Scientist: The target is small ribosomal subunit protein uS19c from Pentapetalae, with this sequence: MTRSLKKNPFVANHLLRKINKLNTKAEKDIIITWSRASTIIPTMIGHTIAIHNGKEHLPIYITDRMVGHKLGEFSPTLNFRGHAKNDNRSRR

The starting nanobody is: QLQLVESGGGLVQAGGSMRLSCAASGSIGGYYIGWHRQAPGKQRELVAAILDDLRGYDDSVKGRFTISRDNTKNTVYLQMNSLKVEDTAVYYCARGRQGYGGADYWGQGTQVTVSS

The predicted pose of the binder on its target:
């Protein structure tokens, strides 16, 4: 289920460049970023993005349900329980 | 319990090269393996990561560092070229899963010192 974007969401320039480059090449990589404020957009689906939570980078696999949310929402410290367990592979 | 043991650190001149190894006592396939570094007074930062055939690098090391894996030895490597004084840090390898907390296992760390 794909969420519609209301307007031009904030996405850090370096993150957008990396995503666009990988998608042009039809490649998947692990993208390392510090940008918790960037909004997840559809071109990010299927990539793994590692986001810093103030202590360490946490890798997340981007799914269509995450579009419209900020990356920082998925990089919790103690109480986040919202992500499915790791049977959700990149094959989608 | 999984153990991760880093090796290969030491002293190197700026511009030089060094390879770090992270030997795991158990399976690393299907897991996120990352090289992190921490300089005194700074946050621990992920510099390179590998998940199966996928790789990623922080911008500060891209083009200079290469992560690789040998599944027959359960070992992950970090080849560091064109080293800079700013690369001086304790380097840790860590294992984790996508979408679940942080790393679940950390190595003890290996010191890398880059002299000018």
């Amino acid at each position: 289920m794909t969420r519609s974007l209301k307007k031009n969401p904030f996405v850090a320039n370096h993150l957008l460049r990396k995503i666009n480059k990988l998608n042009t090449k039809a490649e998947k990589d692990i993208i390392i970023t510090w940008s918790r404020a960037s909004t997840i957009i559809p071109t990010m689906i299927g990539h793994t993005i590692a986001i810093h939570n103030g202590k360490e980078h946490l890798p997340i696999y981007i799914t269509d349900r995450m579009v419209g949310h900020k990356l920082g929402e998925f990089s919790p410290t103690l109480n986040f329980r919202g992500h499915a367990k790791n049977d959700n592979r990149s094959r989608r | 319990q999984l153990q991760l043991v880093e090796s290969g650190g030491g002293l190197v001149q700026a511009g030089g090269s060094m390879r770090l190894s992270c030997a795991a006592s158990g399976s690393i396939g299907g897991y996120y393996i990352g090289w992190h570094r921490q300089a005194p007074g700074k946050q621990r930062e992920l510099v390179a990561a590998i998940l199966d055939d996928l790789r990623g690098y922080d911008d500060s090391v891209k083009g200079r560092f290469t992560i690789s894996r040998d599944n027959t030895k359960n070992t992950v490597y970090l080849q560091m070229n064109s080293l800079k004084v700013e690369d001086t840090a304790v380097y840790y390898c860590a294992r984790g899963r996508q979408g679940y907390g942080g790393a679940d296992y950390w190595g003890q760390g290996t010191q890398v010192t880059v002299s000018s």

Colleague: Every structure and binding effect we discuss is a computational prediction, not a measurement.

Scientist: Numbering straight along each chain, the first step mutates the nanobody's CDR2 with p.Leu54Asp and p.Asp58Glu. What happens?

Colleague: The variant is a poorer predicted binder, so the start remains the working design. Leu54 rests against target Lys28 and Ile30, while Asp58 only grazes target Ile32 and Trp34. The variant has no reliable placement, but a carboxylate at 54 may lose nonpolar contact and repel target Asp29.

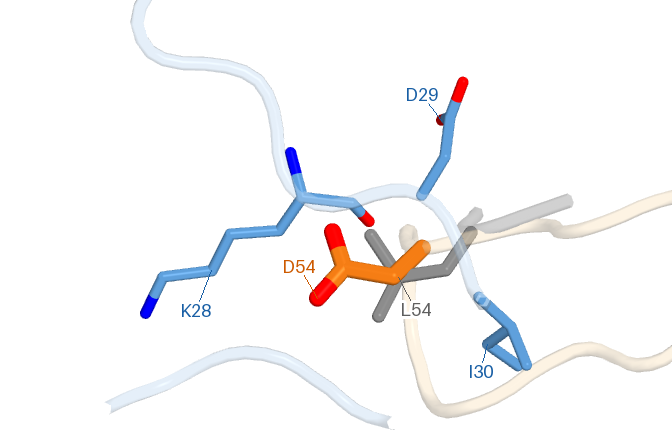
The p.Leu54Asp site, with the old side chain gray, the new one orange, and target Lys28, Asp29 and Ile30 blue. Here and below, any dashes link polar atoms that lie close in one sampled model; a bond that most other predictions lack is treated as absent in the text.

Scientist: What about p.Tyr32Val in CDR1 with p.Tyr100Trp in CDR3?

Colleague: They are predicted to impair binding and are dropped. Tyr32 lies against target Ile30 and Pro59, whereas Tyr100 has no stable partner. Valine might cover that patch less well, but the new arrangement is too uncertain to blame either mutation.

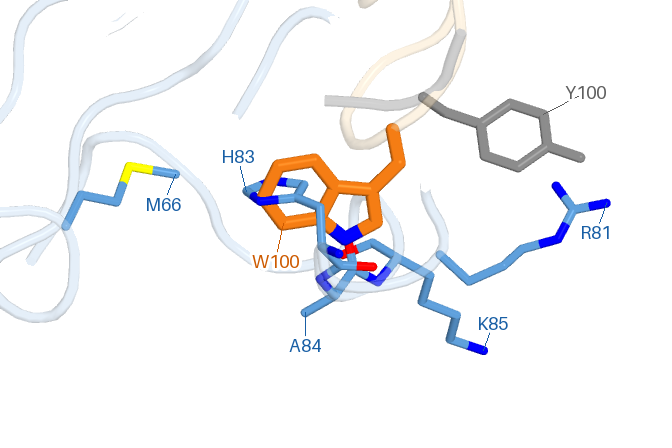
Mutation p.Tyr100Trp, overlaid on the earlier pose, with target Met66, Arg81 and His83.

Scientist: And p.Gly56Ile in CDR2 with p.Gly99Gln in CDR3?

Colleague: The modelled interface deteriorates sharply, so both glycines stay. Gly56 skims target Ile30 and Ile32, and Gly99 shares a backbone hydrogen bond with target Pro59. No credible pose emerges; added side chains may crowd the target or disfavor backbone shapes that glycine allows.

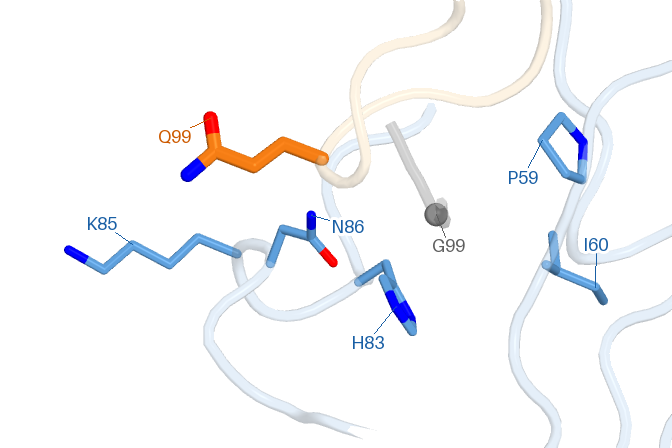
Mutation p.Gly99Gln, overlaid on the earlier pose, with target Pro59, Ile60 and His83.

Scientist: Next come p.Gln98Ile and p.Ala103Tyr, both in CDR3.

Colleague: The modelled interface improves, and this becomes the working design. Gln98 hydrogen-bonds to target Thr48; Ile98 instead nestles against target Pro59, Ile60 and Tyr61. Ala103 hardly reaches target Glu56, but Tyr103 lies along target Glu56 and Leu58 and hydrogen-bonds to the His57 backbone. Both plausibly bury more of this strand's nonpolar surface, though their contributions aren't separated.

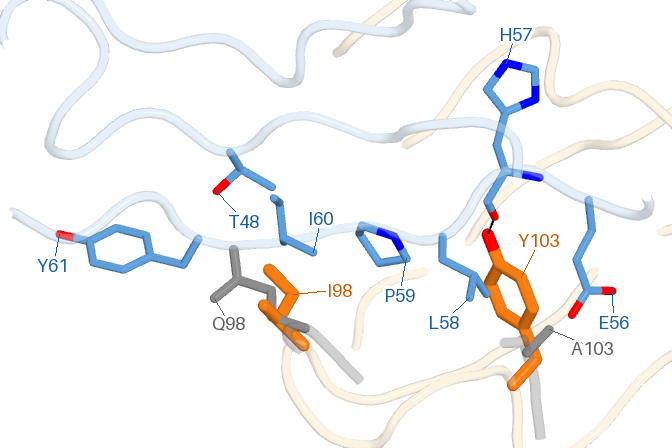
Mutations p.Gln98Ile and p.Ala103Tyr with target Thr48 and Glu56 through Tyr61.

Scientist: How do p.Ile50Val and p.Leu54Lys fare in CDR2?

Colleague: They give a better predicted binder, and both carry forward. The contacts don't show why: residue 50 still brushes target Ile30, and Lys54 meets target Lys28 and Ile30 as leucine does. Lysine's long hydrocarbon stem may preserve packing while its charge suits nearby target Asp29.

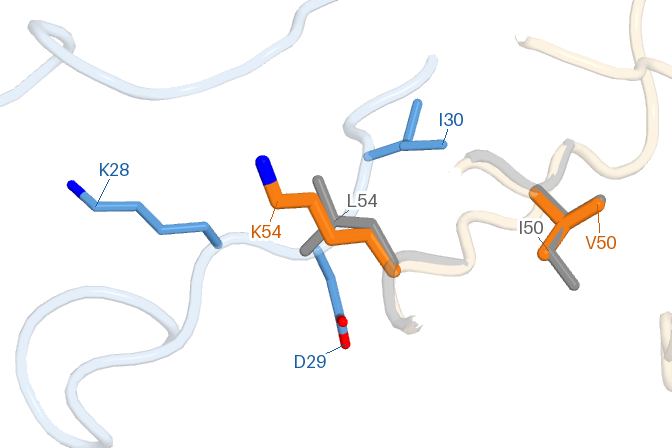
Mutations p.Leu54Lys and p.Ile50Val with target Lys28, Asp29 and Ile30.

Scientist: What follows from p.Gly56Met in CDR2 and p.Gly101Tyr in CDR3?

Colleague: A much poorer predicted binder, which is discarded. Gly56 lightly touches the target's Ile30 and Ile32, and Gly101 its Leu58 and Leu78. The variant can't be placed reliably, perhaps because one or both sites lack room for a large side chain.

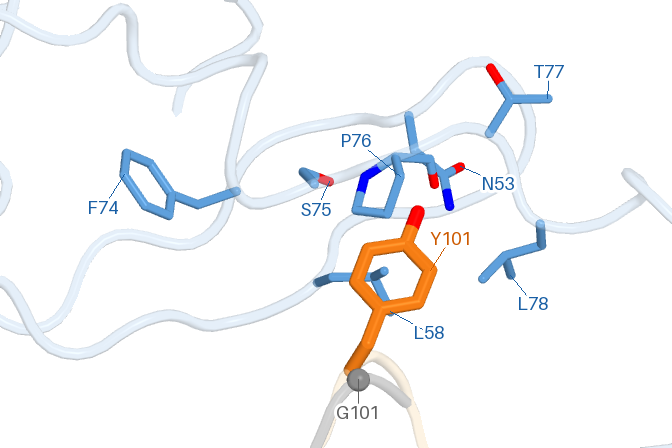
Mutation p.Gly101Tyr, overlaid on the earlier pose, with target Leu58, Phe74 and Leu78.

Scientist: Suppose CDR2 takes p.Leu51Thr and p.Arg55Thr.

Colleague: Predicted binding is essentially unchanged, and the working design stands. Residue 51 still grazes target Ile30, and Thr55 keeps arginine's hydrogen bond to that residue. The bond joins two backbones, which probably explains why the side chain can vary.

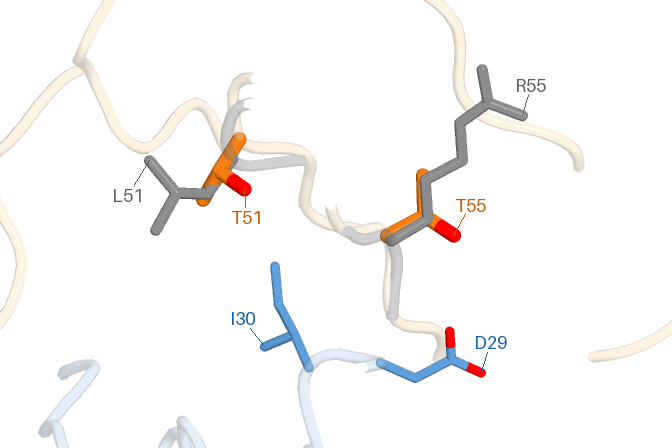
Mutations p.Arg55Thr and p.Leu51Thr with target Asp29 and Ile30.

Scientist: And p.Lys54Asp with p.Arg55Glu, in the same loop?

Colleague: That pair is predicted to impair binding severely and is rejected. Asp54 still meets target Lys28 but loses Ile30 and sits close to the negatively charged Asp29. Glu55 retains the backbone bond to target Ile30 and adds a backbone hydrogen bond with Asp29. Replacing two positive charges with negative ones beside an acid likely costs more than that bond returns.

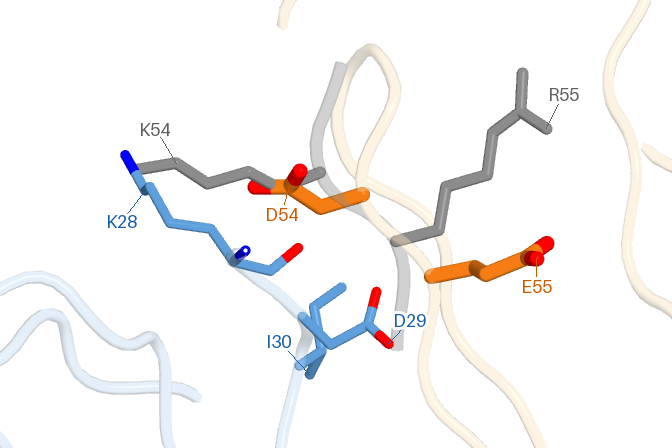
Mutations p.Lys54Asp and p.Arg55Glu with target Lys28, Asp29 and Ile30.

Scientist: The next step pairs p.Gly56Lys with p.Tyr57Asn, also in CDR2.

Colleague: It is a far poorer predicted binder, so neither is kept. Both original residues sit at the fringe of target Ile30 and Ile32, and the variant finds no dependable pose. A long charged side chain may fit badly by those isoleucines, though losing the tyrosine ring could also matter.

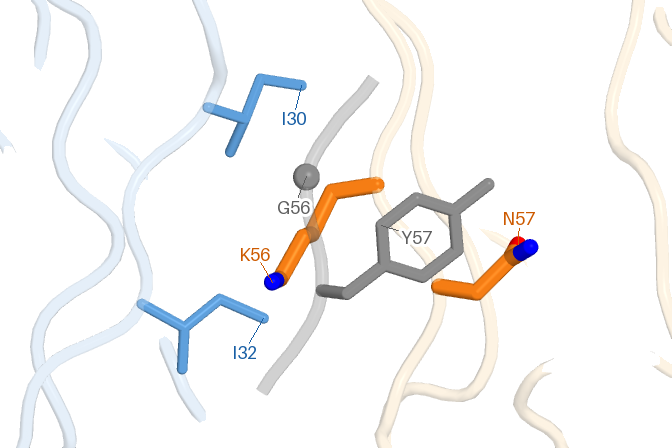
Mutations p.Gly56Lys and p.Tyr57Asn with target Ile30 and Ile32.

Scientist: What if p.Val50Ile and p.Ile98Gln restore two starting residues?

Colleague: The modelled interface deteriorates, so Val50 and Ile98 stay. Residue 50 only skims target Ile30 either way. Gln98 regains its hydrogen bond to target Thr48 and still meets Tyr61, but gives up Pro59 and Ile60. That suggests nonpolar coverage is worth more here than the polar bond, although both positions change together.

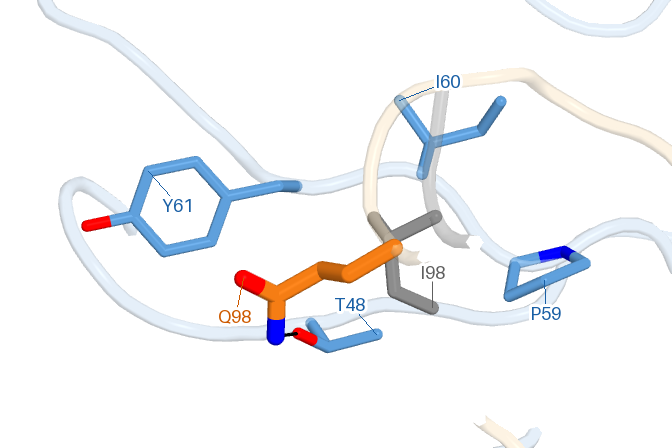
Mutation p.Ile98Gln with target Thr48, Pro59, Ile60 and Tyr61.

Scientist: Then p.Gly56Leu in CDR2 with p.Tyr103His in CDR3?

Colleague: They are predicted to impair binding greatly and are set aside. With no trustworthy pose, the new contacts are unknown. Histidine may not replace tyrosine along target Glu56, His57 and Leu58, and leucine may crowd target Ile30 and Ile32. Every Gly56 replacement so far accompanies a large setback, though always with a second mutation.

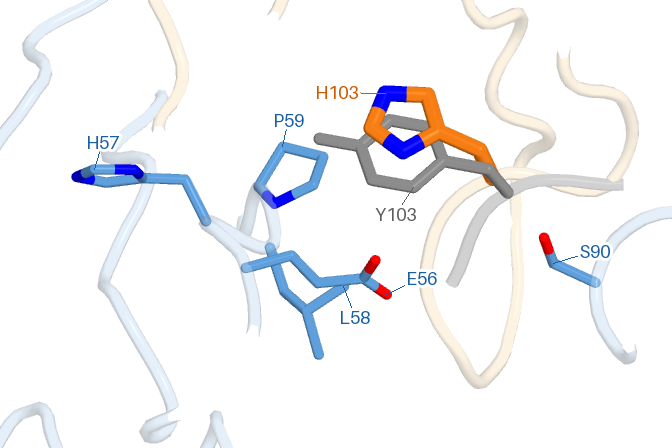
Mutation p.Tyr103His, overlaid on the earlier pose, with target Glu56 through Pro59.

Scientist: How about p.Val50Asn in CDR2 and p.Asp104Leu in CDR3?

Colleague: The result is a comparable predicted binder and isn't adopted. Asn50, like valine, scarcely reaches target Ile30. Asp104 has no lasting contact, whereas Leu104 settles against target Leu58. Binder Tyr103 loses its contacts, while binder His36 bonds to the target's His57 backbone and binder Trp106 meets target Glu56. Gains and losses appear to cancel.

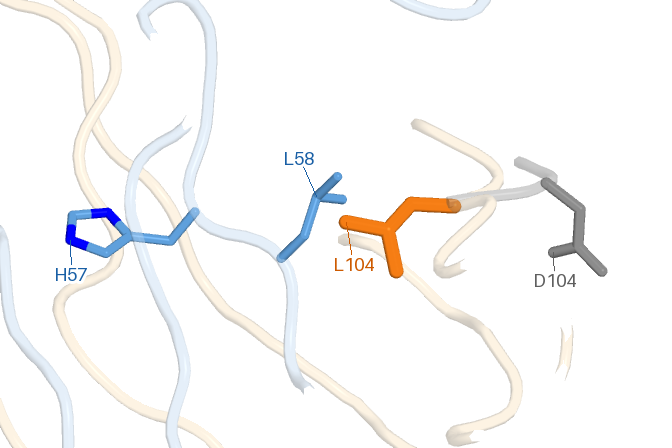
Mutation p.Asp104Leu, with the old binder overlaid on the new pose, beside target His57 and Leu58.

Scientist: What do p.Asp104Ser and p.Tyr105Asn do in CDR3?

Colleague: The modelled interface holds about level, and the working design stays. Neither position engages the target consistently before or after, so these polar replacements seem to have little to disturb.

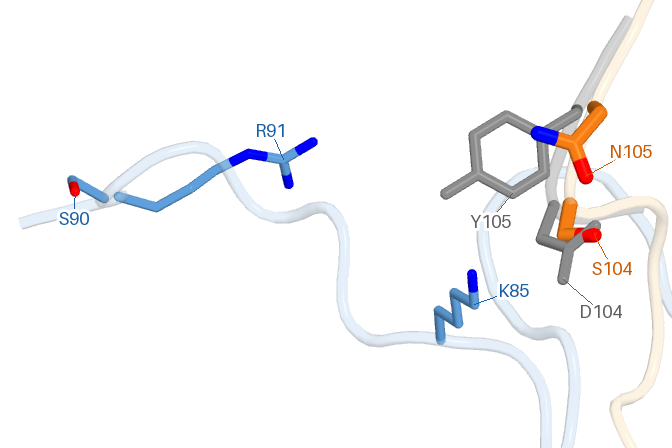
Mutations p.Asp104Ser and p.Tyr105Asn with target Lys85, Ser90 and Arg91.

Scientist: Now p.Tyr32Val returns in CDR1, with p.Arg55Phe in CDR2.

Colleague: Predicted binding hardly shifts, and neither carries forward. Val32 keeps contact with target Pro59 but loses Ile30. Phe55 preserves the backbone bond to target Ile30 and adds a backbone hydrogen bond with Asp29, which may compensate. Valine at 32 is therefore tolerable in this setting.

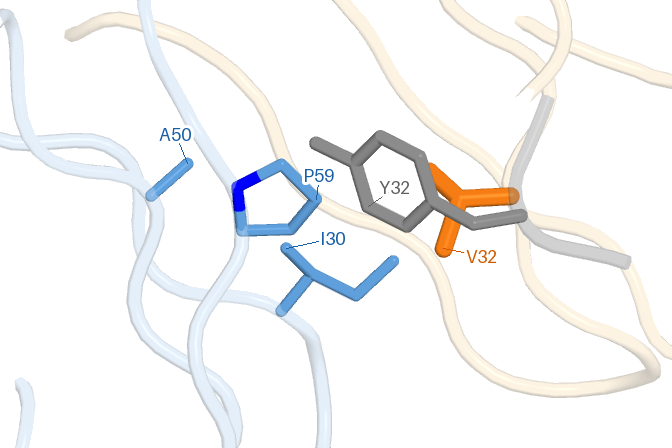
Mutation p.Tyr32Val with target Ile30, Ala50 and Pro59.

Scientist: And p.Lys54Trp in CDR2 with p.Asp104Tyr in CDR3?

Colleague: The modelled interface deteriorates badly, so both are dropped. Lys54 lies against target Lys28 and Ile30, and Asp104 has no regular partner. The variant's placement is unresolved; a rigid, bulky ring may be hard to accommodate at either site.

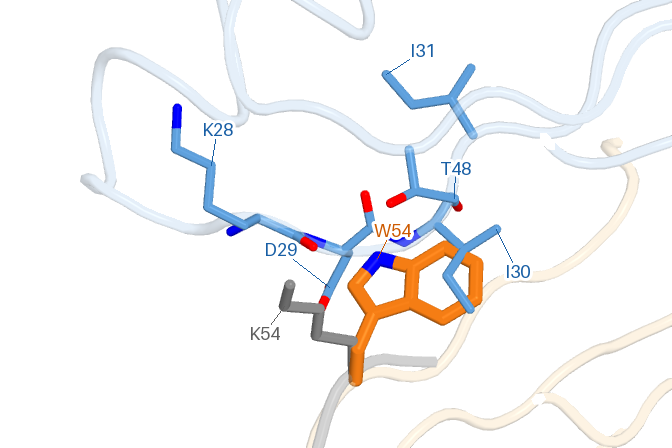
Mutation p.Lys54Trp, overlaid on the earlier pose, with target Lys28 through Ile31.

Scientist: What comes of p.Tyr103Arg and p.Tyr105Phe in CDR3?

Colleague: A far poorer predicted binder, leaving the working design intact. Arg103 still contacts target Glu56 and Leu58 and forms a salt bridge with Glu56, but lacks tyrosine's bond to the His57 backbone. Residue 105 remains unengaged. Despite some gains elsewhere, binder Tyr32 loses target Ile30, and binder Gln43 loses its bond to target Gly54. The salt bridge apparently cannot offset the altered fit.

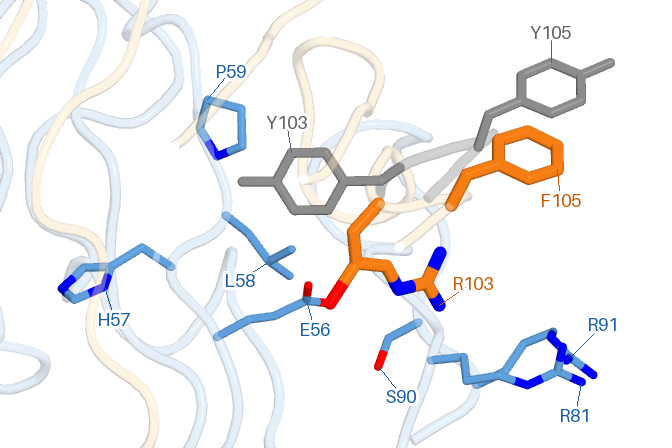
Mutations p.Tyr103Arg and p.Tyr105Phe with target Glu56 through Pro59.

Scientist: Next are p.Tyr32Phe in CDR1 and p.Arg55Thr in CDR2.

Colleague: Together they are predicted to improve binding, and both join the working design. Phe32 covers target Ile30 and Pro59 as tyrosine does, and Thr55 maintains the backbone bond to Ile30, so these contacts don't explain the gain. Shedding a hydroxyl may suit the nonpolar patch. Thr55 is neutral in its earlier pairing, which points toward Phe32 without isolating it.

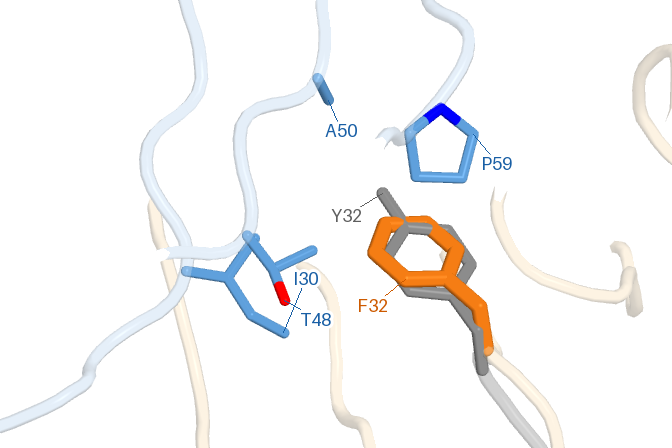
Mutation p.Tyr32Phe with target Ile30, Thr48, Ala50 and Pro59.

Scientist: What about p.Thr55Trp in CDR2 with p.Tyr103His in CDR3?

Colleague: This is a poorer predicted binder and isn't retained. Trp55 keeps the backbone bond to target Ile30, though binder Ala49 loses contact with that residue. Tyr103 spans target Glu56, Leu58 and Pro59 and bonds to the His57 backbone; His103 offers only a hydrogen bond to Glu56. The lost packing is a plausible cause.

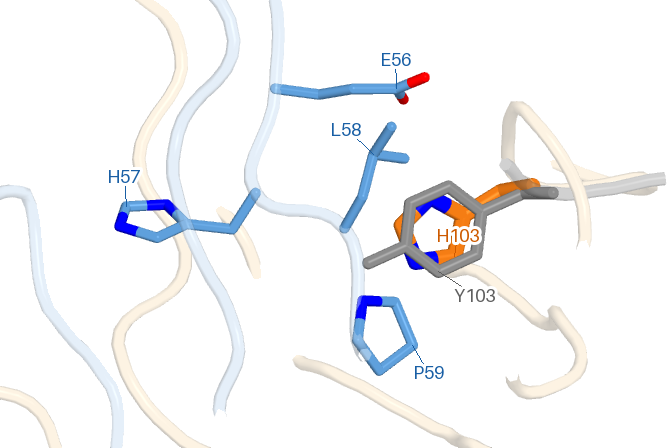
Mutation p.Tyr103His with target Glu56, His57, Leu58 and Pro59.

Scientist: Which design is best overall?

Colleague: The one carrying p.Tyr32Phe, p.Ile50Val, p.Leu54Lys, p.Arg55Thr, p.Gln98Ile and p.Ala103Tyr. It is a far better predicted binder than the start, with moderate confidence in its modelled interface. Its sequence is: QLQLVESGGGLVQAGGSMRLSCAASGSIGGYFIGWHRQAPGKQRELVAAVLDDKTGYDDSVKGRFTISRDNTKNTVYLQMNSLKVEDTAVYYCARGRIGYGGYDYWGQGTQVTVSS

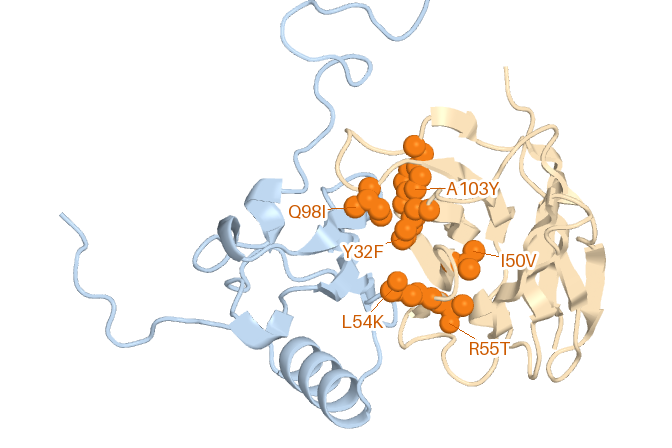
The whole final complex, with the target pale blue, the binder pale orange, and side chains that differ from the start as orange spheres.

Scientist: So what does this target want from a binder?

Colleague: The predictions favor nonpolar coverage of target Ile30 and the strand from His57 to Tyr61. On the binder, that means isoleucine at 98, tyrosine at 103 for both packing and a hydrogen bond, and probably phenylalanine at 32. Lysine suits 54, while 55 bonds through its backbone and accepts varied side chains.

The framework contributes too. Binder Gln43, Arg44, Glu45 and Leu46 engage target His52, Gly54, Trp34, Ile32 and His57, and binder Asp59 forms a salt bridge with target Lys18, though no step tests these positions.

The predictions argue against acidic residues near target Asp29, and against trading the packing at binder 98 or 103 for a lone polar interaction. With the caution that mutations come in pairs, they also favor avoiding tryptophan at 54 and keeping glycine at 99, 101 and especially 56.